# Side-chain swaps in a nanobody against a bacterial 2Fe-2S ferredoxin-type protein

A site made of short strands and loops poses a mixed chemical problem: a binder must cover nonpolar side chains while satisfying the exposed backbone and charged groups between them. The target here, a bacterial 2Fe-2S ferredoxin-type domain-containing protein, presented such a site to a nanobody. All structures and binding effects described below were predicted by computation, and none was measured.

Target sequence: MAERHVRPPHAPEGVTGSGPMISFARSGLVVRWSSTFASLLELAEACDVPARWSCRTGVCHNCETAIIAGDVSYQPDPIEQPAEGNVLLCCCHPTSDAVLDL

Starting nanobody: EVQLVESGGGLVQPGGSLTLSCAASGFTSSILFMAWYRQAPGKKRELVAGINSGGKKIYMDSVKGRFTISRDNAKNSVYLQMNSLRAEDTAVYYCAALIKLDGLEEYWGQGTLVTVSS

Folding the sequences together gives this model.
């Protein structure tokens, strides 16, 4: 049940990042990316920022999220690209400071 | 030093309109993202609207069609036109900006009170 996760979004615990800054604009949280995360989805989960997902491989696009500013790179490349202005959180990492509609 | 100064808050009747303004100063870099957040007593702070340097806008669902965010890049200012105001819009409204200096930094204004009441 979604109600078990009522804690507000927060910086990830025990992570020291040297990467780009990521803003989760709807959550009002700004955190530093770390290469210890495999994807922006993992960062969002570590911060208790609400995000959707299903397959975690870029196939189903349930993690598709608007990117307001910044750039990402994919690993793996998705079979289908997300709509313009969106990213697939589950298989991307930031290549610049970024602002996400989360 | 970086400063964000909000203005335009006040008391307004339901169905009325207000325009909030926020001017950012004290830096030479461009602003990546500007936004309005609000916090009512006893509630969590929530995003109202945001706008990037290219003019892309986001809104919370309950304000779509009623509020419009805009920005003037030359003045480093953001505006929130609030129409069809409701009692539930009563809150302190905060301006926030993400500014690239030596790294990306988040700045907040002091807030401006909007009260929607008969």
């Amino acid at each position: 049940m979604a109600e078990r996760h009522v804690r507000p979004p927060h910086a990830p615990e025990g992570v020291t990042g040297s990467g780009p800054m990521i803003s989760f604009a709807r959550s009002g949280l700004v955190v530093r990316w770390s290469s210890t995360f495999a994807s922006l989805l993992e960062l969002a989960e570590a911060c208790d920022v609400p995000a959707r997902w299903s397959c975690r491989t870029g196939v189903c696009h349930n993690c598709e999220t608007a990117i307001i500013a910044g750039d990402v790179s994919y690993q793996p490349d998705p079979i289908e690209q997300p709509a313009e202005g969106n990213v697939l959180l589950c298989c991307c990492h930031p290549t610049s400071d970024a602002v996400l509609d989360l | 030093e970086v400063q964000l100064v909000e203005s335009g808050g006040g008391l307004v009747q339901p169905g009325g309109s207000l325009t909030l303004s926020c001017a950012a100063s004290g830096f030479t870099s461009s602003i990546l993202f500007m936004a309005w957040y609000r916090q009512a007593p006893g509630k969590k702070r929530e995003l109202v609207a945001g706008i990037n340097s290219g003019g892309k806008k986001i809104y919370m669902d309950s304000v779509k069609g009623r509020f419009t965010i805009s920005r003037d890049n030359a003045k480093n200012s953001v505006y929130l036109q609030m129409n069809s105001l409701r009692a539930e819009d009563t809150a302190v409204y905060y301006c926030a900006a993400l500014i690239k200096l030596d790294g990306l930094e988040e700045y907040w204004g002091q807030g401006t009170l909007v009260t929607v009441s008969s």

Numbering is sequential along each chain and follows no antibody scheme. Target residues are labelled as such, and all others belong to the binder. Each trial was made from, and compared with, the best design so far, called the parent.

In the starting model, all three CDR loops met the target. The framework also took part: Y37 hydrogen-bonded to the backbone of target A25 and lay against target G28, while L47 and Y59 met target R26.

## Trial 1: L104Y

L104, in CDR3, lay against target M21 and D97. With tyrosine in its place, engagement was predicted to be greatly impaired. No reliable pose emerged, but the rigid phenol ring may have been too bulky for the space.

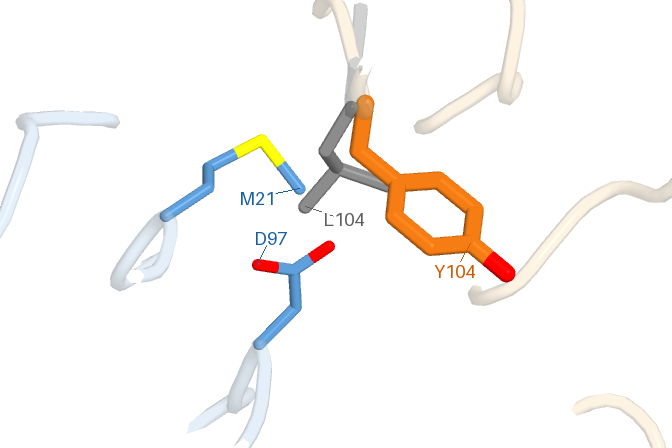
L104Y beside target M21 and D97, with the old side chain gray, the new one orange and target residues blue. Throughout, dashed lines are the polar contacts of just the one model drawn; only those that persist from model to model count as bonds in the text.

## Trial 2: I58A

I58, in CDR2, rested on target I68 and D101. Trimming it to alanine made predicted binding much weaker. The complex could not be modelled with confidence; a methyl group probably left too much of this surface uncovered.

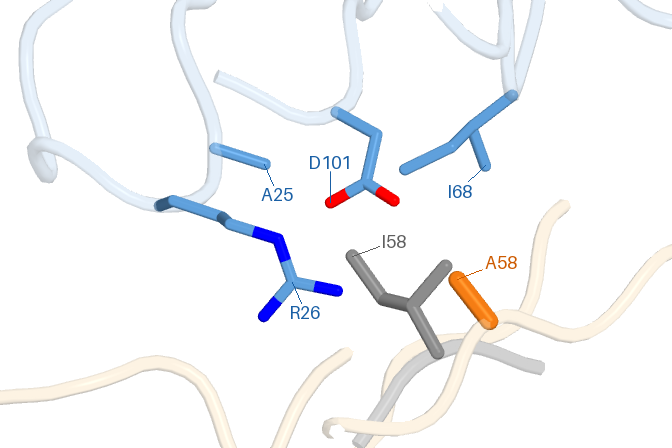
I58A with target A25, R26, I68 and D101.

## Trial 3: F33L

F33, in CDR1, covered a nonpolar patch formed by target A25, I68 and V99. The computed effect of leucine was a large decrease in binding, with no dependable pose. Because leucine is also hydrophobic, the breadth and flatness of the ring probably mattered.

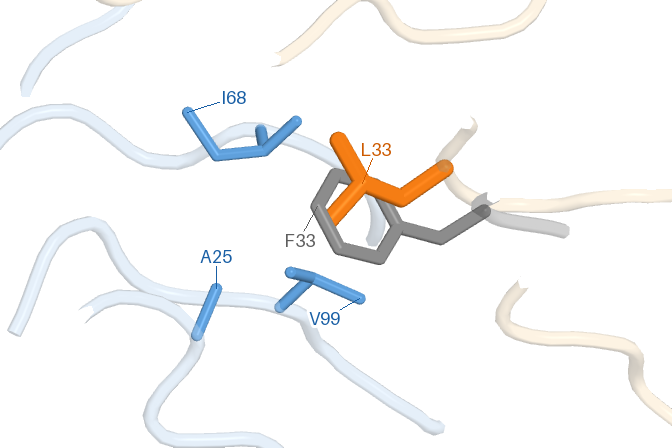
F33L with target A25, I68 and V99.

## Trial 4: K56W

K56, in CDR2, hydrogen-bonded to the backbone of target I67 and G85 and leaned on target I68. Against the parent, the tryptophan variant was predicted to bind far worse. Its placement was uncertain, but a stiff indole seemed unlikely to reach backbone carbonyls as a flexible lysine could.

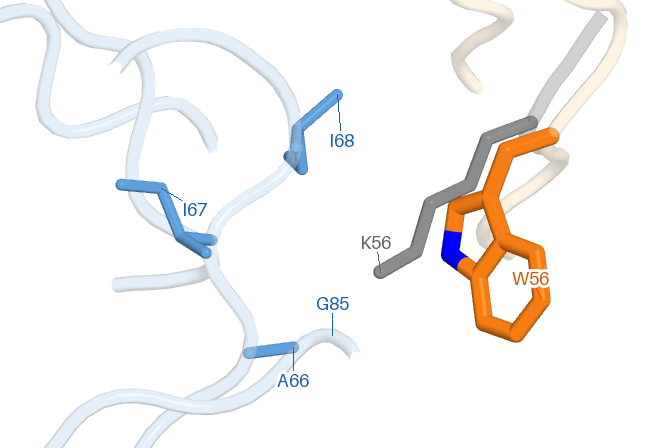
K56W with target A66, I67, I68 and G85.

## Trial 5: F33A/K56L/L101G/E106L

F33 and K56 both met target I68, while in CDR3, E106 touched target V30 and L101 had no lasting partner. With these swaps, engagement was expected to be severely impaired, and no trustworthy pose was found. Losing the aromatic ring and the lysine amine was a plausible cause, although no swap was isolated.

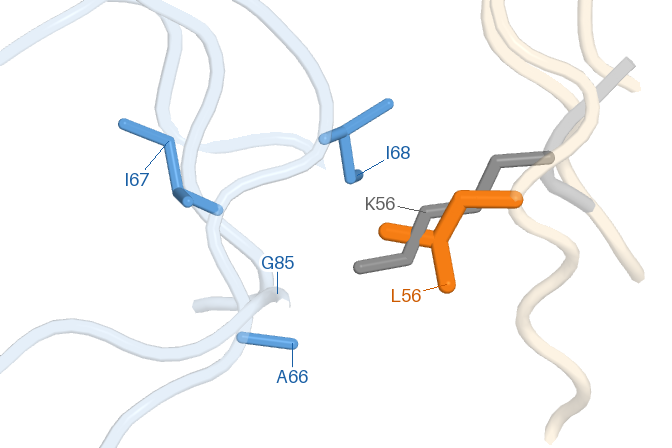
K56L with target A66, I67, I68 and G85.

## Trial 6: K100R

K100, in CDR3, formed a salt bridge with target D97. Arginine left predicted binding about the same and was not carried forward. R100 kept the bridge, suggesting that either cation served equally well.

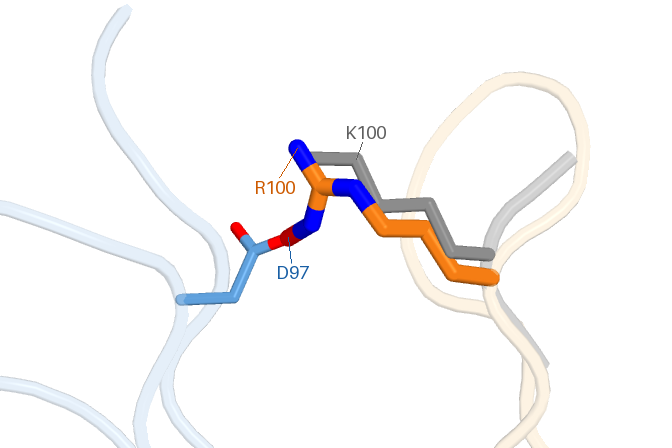
K100R with target D97.

## Trial 7: F33L/N52L/Y59W/L104D

In CDR2, N52 touched target I68 and hydrogen-bonded to its backbone, and the backbone of Y59 bonded to target R26. F33 covered the nonpolar patch, and L104 met target M21 and D97. The predicted change was a large loss of binding, without a reliable pose. F33L had been damaging alone; removing the amide at position 52 and placing an acid near target D97 may have added to the cost.

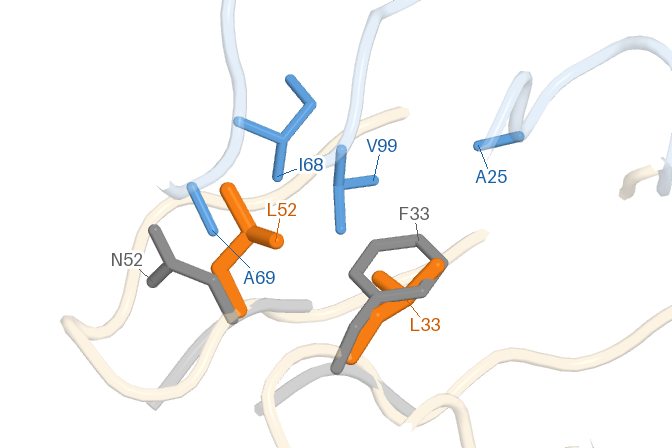
F33L and N52L, overlaid on the parent's pose, with target A25, I68, A69 and V99.

## Trial 8: F33M/K56T/I58F/E106V

F33, K56 and I58 surrounded target I68, and E106 lay against target V30. Relative to the parent, this variant was computed to bind far worse. Its contacts could not be assigned, but reshaping several neighbours of target I68 together plausibly spoiled the fit.

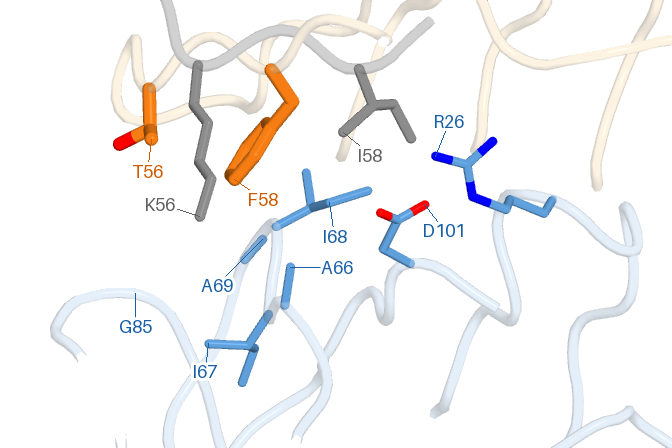
I58F and K56T with target residues including I67, I68, G85 and D101.

## Trial 9: L104S

Serine replaced the leucine that touched target M21 and D97. Engagement was predicted to be impaired, though less than with tyrosine. The pose was uncertain; a small polar side chain presumably offered little to the nonpolar side chain of target M21.

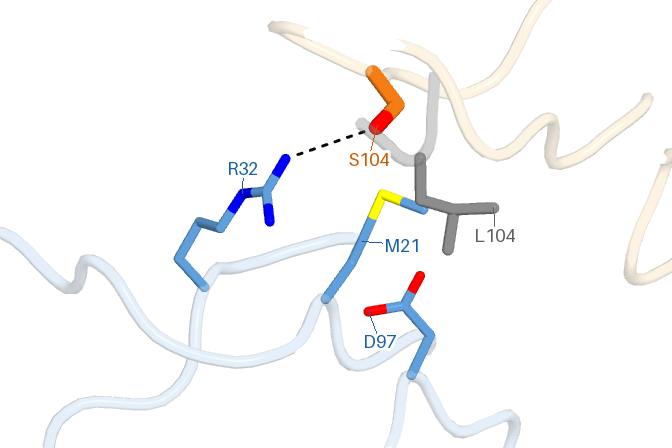
L104S with target M21, R32 and D97.

## Trial 10: I58Y

Tyrosine replaced the isoleucine resting on target I68 and D101. The swap made modelled binding much weaker and left no credible pose. Taken with I58A, this suggested that the position suited a medium-sized aliphatic side chain.

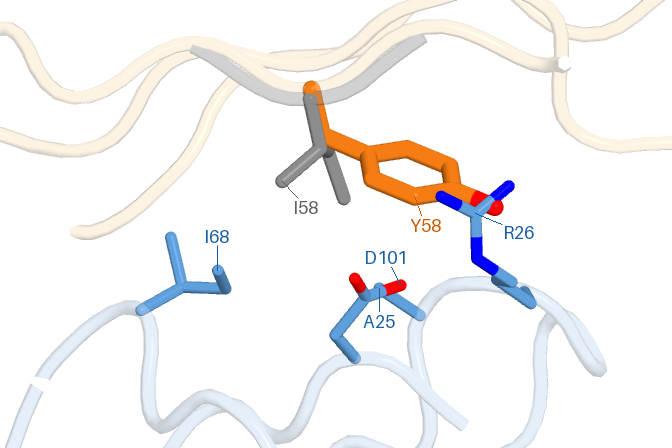
I58Y, overlaid on the parent's pose, with target A25, R26, I68 and D101.

## Trial 11: L104I

L104, beside target M21 and D97, was exchanged for its isomer. The computed change in binding was negligible, and the parent was retained. I104 kept both partners, although Y37 lost contact with target G28 and K56 lost its bond to target I67. The position of the side-chain branch apparently mattered little.

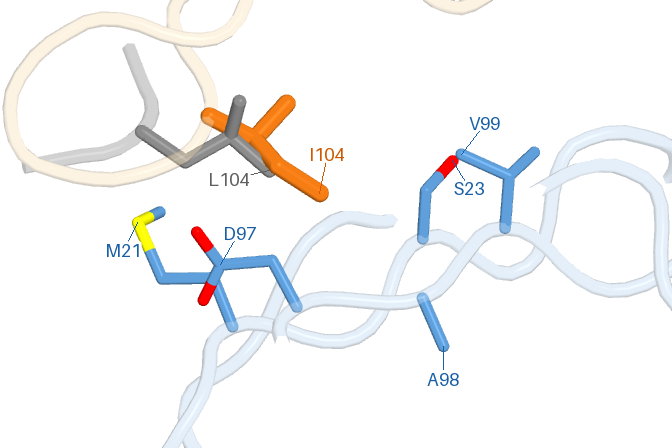
L104I with target M21, S23, D97, A98 and V99.

## Trial 12: F33W/Y59A/L98I/E106I

F33 sat on the nonpolar patch, the Y59 backbone bonded to target R26, and E106 touched target V30. L98, in CDR3, only grazed target S23, V30 and V99. Compared with the parent, the variant was predicted to bind far worse and could not be placed reliably. Tryptophan may have crowded the patch, but its effect could not be separated from those of the other swaps.

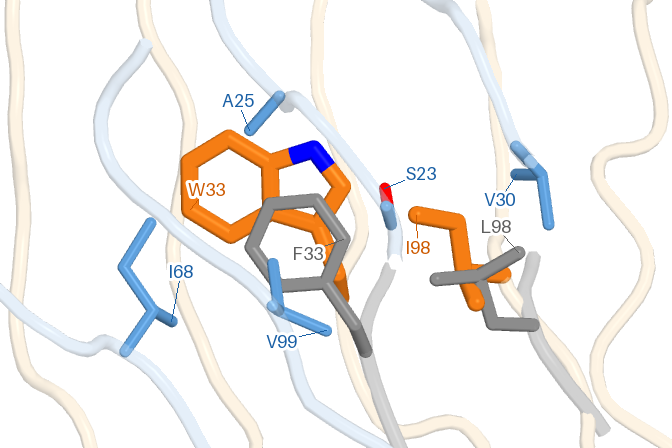
F33W and L98I with target S23, A25, V30, I68 and V99.

## Trial 13: L104M

Methionine replaced the leucine lying against target M21 and D97. Engagement was predicted to be enhanced, and this variant became the parent.

M104 kept those partners, extended to target I22 and S23, and hydrogen-bonded through its backbone to target D97. Elsewhere, L32 left target A69 and V99, and K56 lost its bond to target I67. A long, flexible, nonpolar chain probably followed the target strand better than branched leucine or isoleucine, bulky tyrosine or short serine.

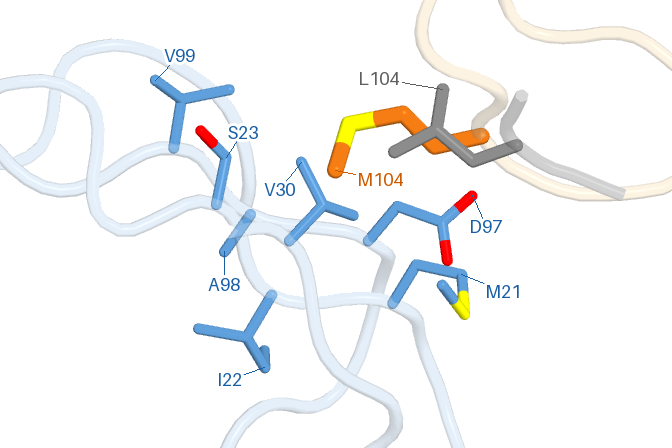
L104M with target residues including M21, I22, S23 and D97.

## Trial 14: E106Q

E106 rested against target V30. Converting its acid to an amide made predicted binding stronger, and the swap joined L104M in the parent.

Q106 still touched target V30 and added a hydrogen bond to the backbone of target G28, while M104 gained contact with target V99. The likely reason was that glutamine, though similar in shape to glutamate, can donate a hydrogen bond to a backbone carbonyl, which a carboxylate cannot.

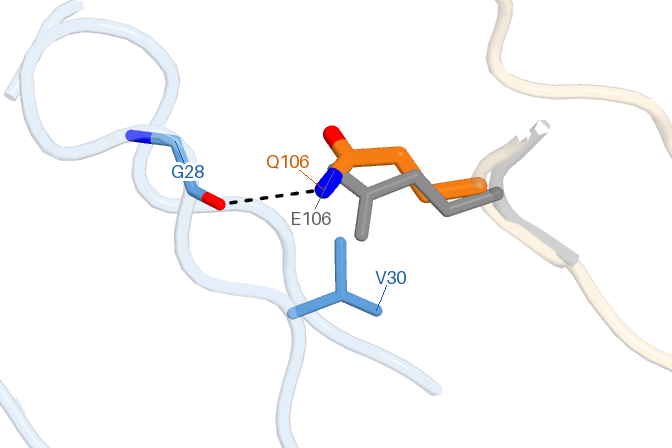
E106Q with target G28 and V30.

## Trial 15: K57I

K57, in CDR2, had no persistent contact with the target. Isoleucine produced essentially no change in computed binding, and the parent was retained. I57 also found no partner, which probably explained why losing the charge mattered so little.

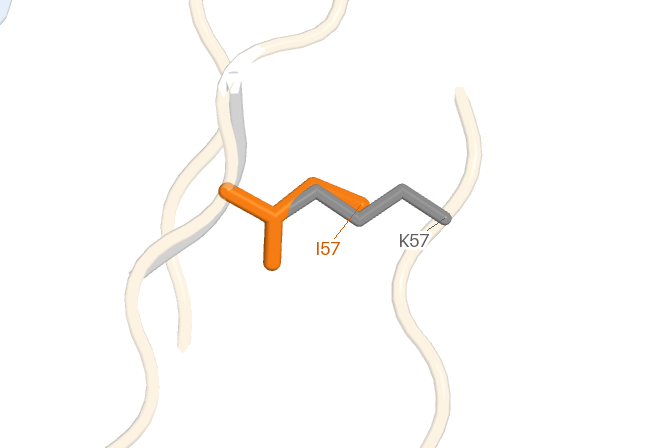
K57I, with no target residue near enough to be drawn.

## Trial 16: L32I/K57I/K100L/G103E

In the parent, neither L32 in CDR1 nor K57 contacted the target consistently. K100 formed a salt bridge with target D97, which G103 in CDR3 only brushed. The variant was predicted to bind better than the parent, and all four swaps were carried forward.

E103 lay against target M21 and formed a salt bridge with target R32, whereas L100 gave up the bridge to target D97 and merely grazed it. I32 lightly touched target A69 and V99, and I57 remained without a partner. L98 settled onto target S23, and I58 lost contact with target I68. The new packing and ion pair at position 103 may have outweighed the lost bridge, but no variant tested that swap alone.

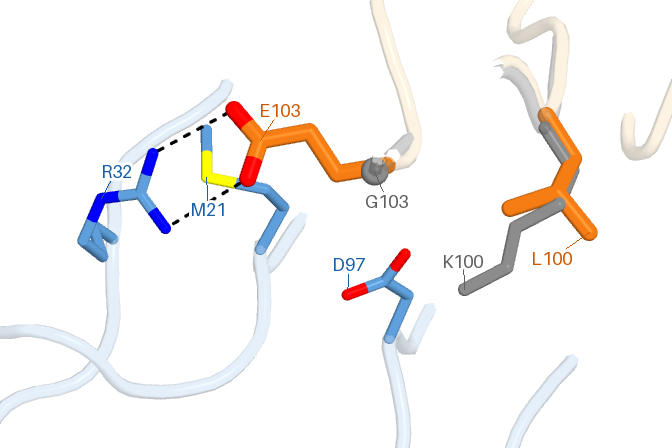
G103E and K100L with target M21, R32 and D97.

## Trial 17: N52S/K56R/E103I/M104L

In this parent, N52 bonded to the backbone of target I68, and K56 to that of target I67 and G85. E103 paired with target R32, and M104 spanned target M21 to S23, D97 and V99. With these swaps, engagement was expected to be impaired, and they were not kept.

S52 and I103 made only glancing contacts, without the hydrogen bond or salt bridge. R56 kept only the bond to target I67, and L104 reached only target M21 and D97. I58 regained target I68, but L98 lost target V99. The decline probably reflected some combination of these losses.

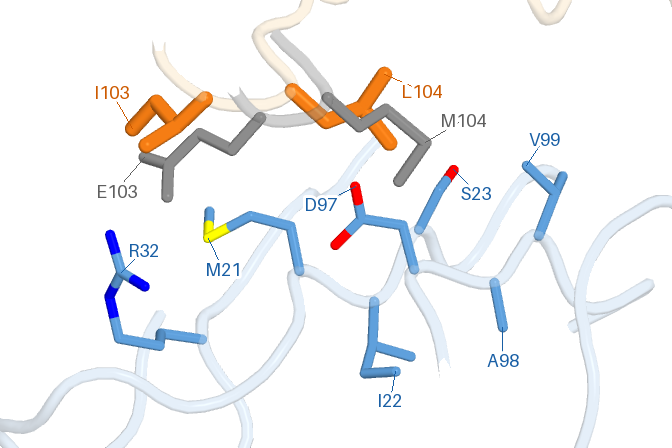
M104L and E103I with target residues including M21, S23, R32 and D97.

## Trial 18: I32L/N52S/L98V/M104L

I32 brushed target A69 and V99, N52 held target I68, L98 rested on target S23 and V99, and M104 lay across the strand residues nearby. The swaps made modelled binding weaker, so the parent stood.

L32 had no stable contact, the shorter S52 and V98 scarcely reached their partners, and K56 lost its bond to target I67. L104 touched target M21, V30 and D97 and kept its backbone hydrogen bond, but lost target I22, S23 and V99. N52S and M104L were shared with trial 17, making their reduced reach a plausible but unproven cause.

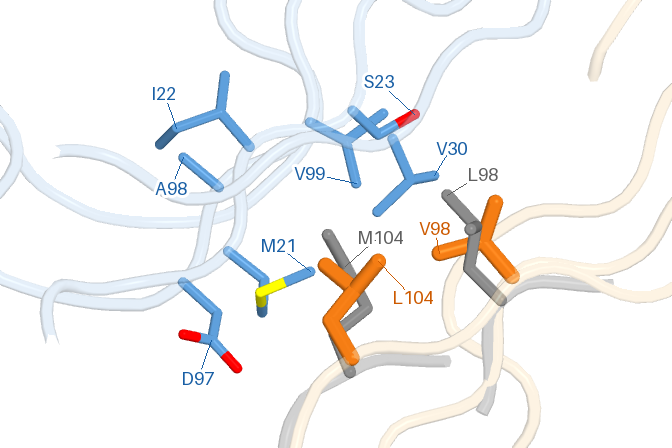
M104L and L98V with target residues including M21, S23, V30, D97 and V99.

## Trial 19: I32V

I32 made only light contact with target A69 and V99. The predicted change in binding with valine was negligible, and the parent was retained. V32 grazed the same residues, while M104 lost contact with target S23. Position 32 was probably too peripheral for the missing carbon to matter.

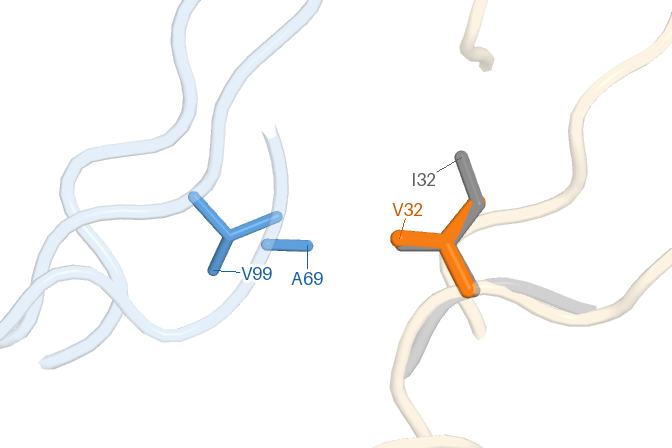
I32V with target A69 and V99.

## The final design and what the target favored

The best design was that of trial 16, carrying L32I/K57I/K100L/G103E/M104 and Q106, the last two from L104M and E106Q. It was predicted to bind far better than the starting nanobody, with moderate confidence in the modelled interface.

Final nanobody: EVQLVESGGGLVQPGGSLTLSCAASGFTSSIIFMAWYRQAPGKKRELVAGINSGGKIIYMDSVKGRFTISRDNAKNSVYLQMNSLRAEDTAVYYCAALILLDEMEQYWGQGTLVTVSS

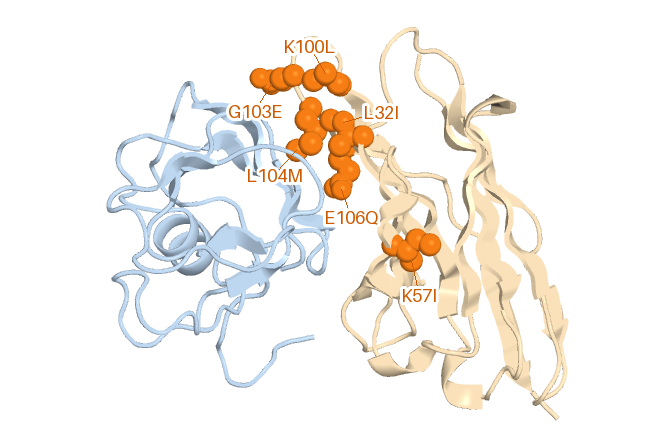
The final complex, with the target pale blue, the binder pale orange and side chains that differ from the start shown as orange spheres.

Around target I68, the predictions favored keeping the starting residues: phenylalanine at 33 over the nonpolar patch, lysine at 56 to reach the loop backbone, and isoleucine at 58. Asparagine at 52 also bonded to that backbone, although it was changed only in combinations. Y37, L47 and the Y59 backbone held the target loop from A25 to G28, but none was tested alone.

The predicted gains centred on CDR3. They favored a flexible, unbranched hydrophobe at 104 and a hydrogen-bond-donating amide at 106, with less direct support for an acid at 103 facing target R32 and for leucine at 98. Positions 32 and 57 tolerated the single swaps tried, and the cation at 100 was dispensable in the final combination. The predictions argued against leucine at 33, tryptophan at 56, and either very small or aromatic side chains at 58 and 104.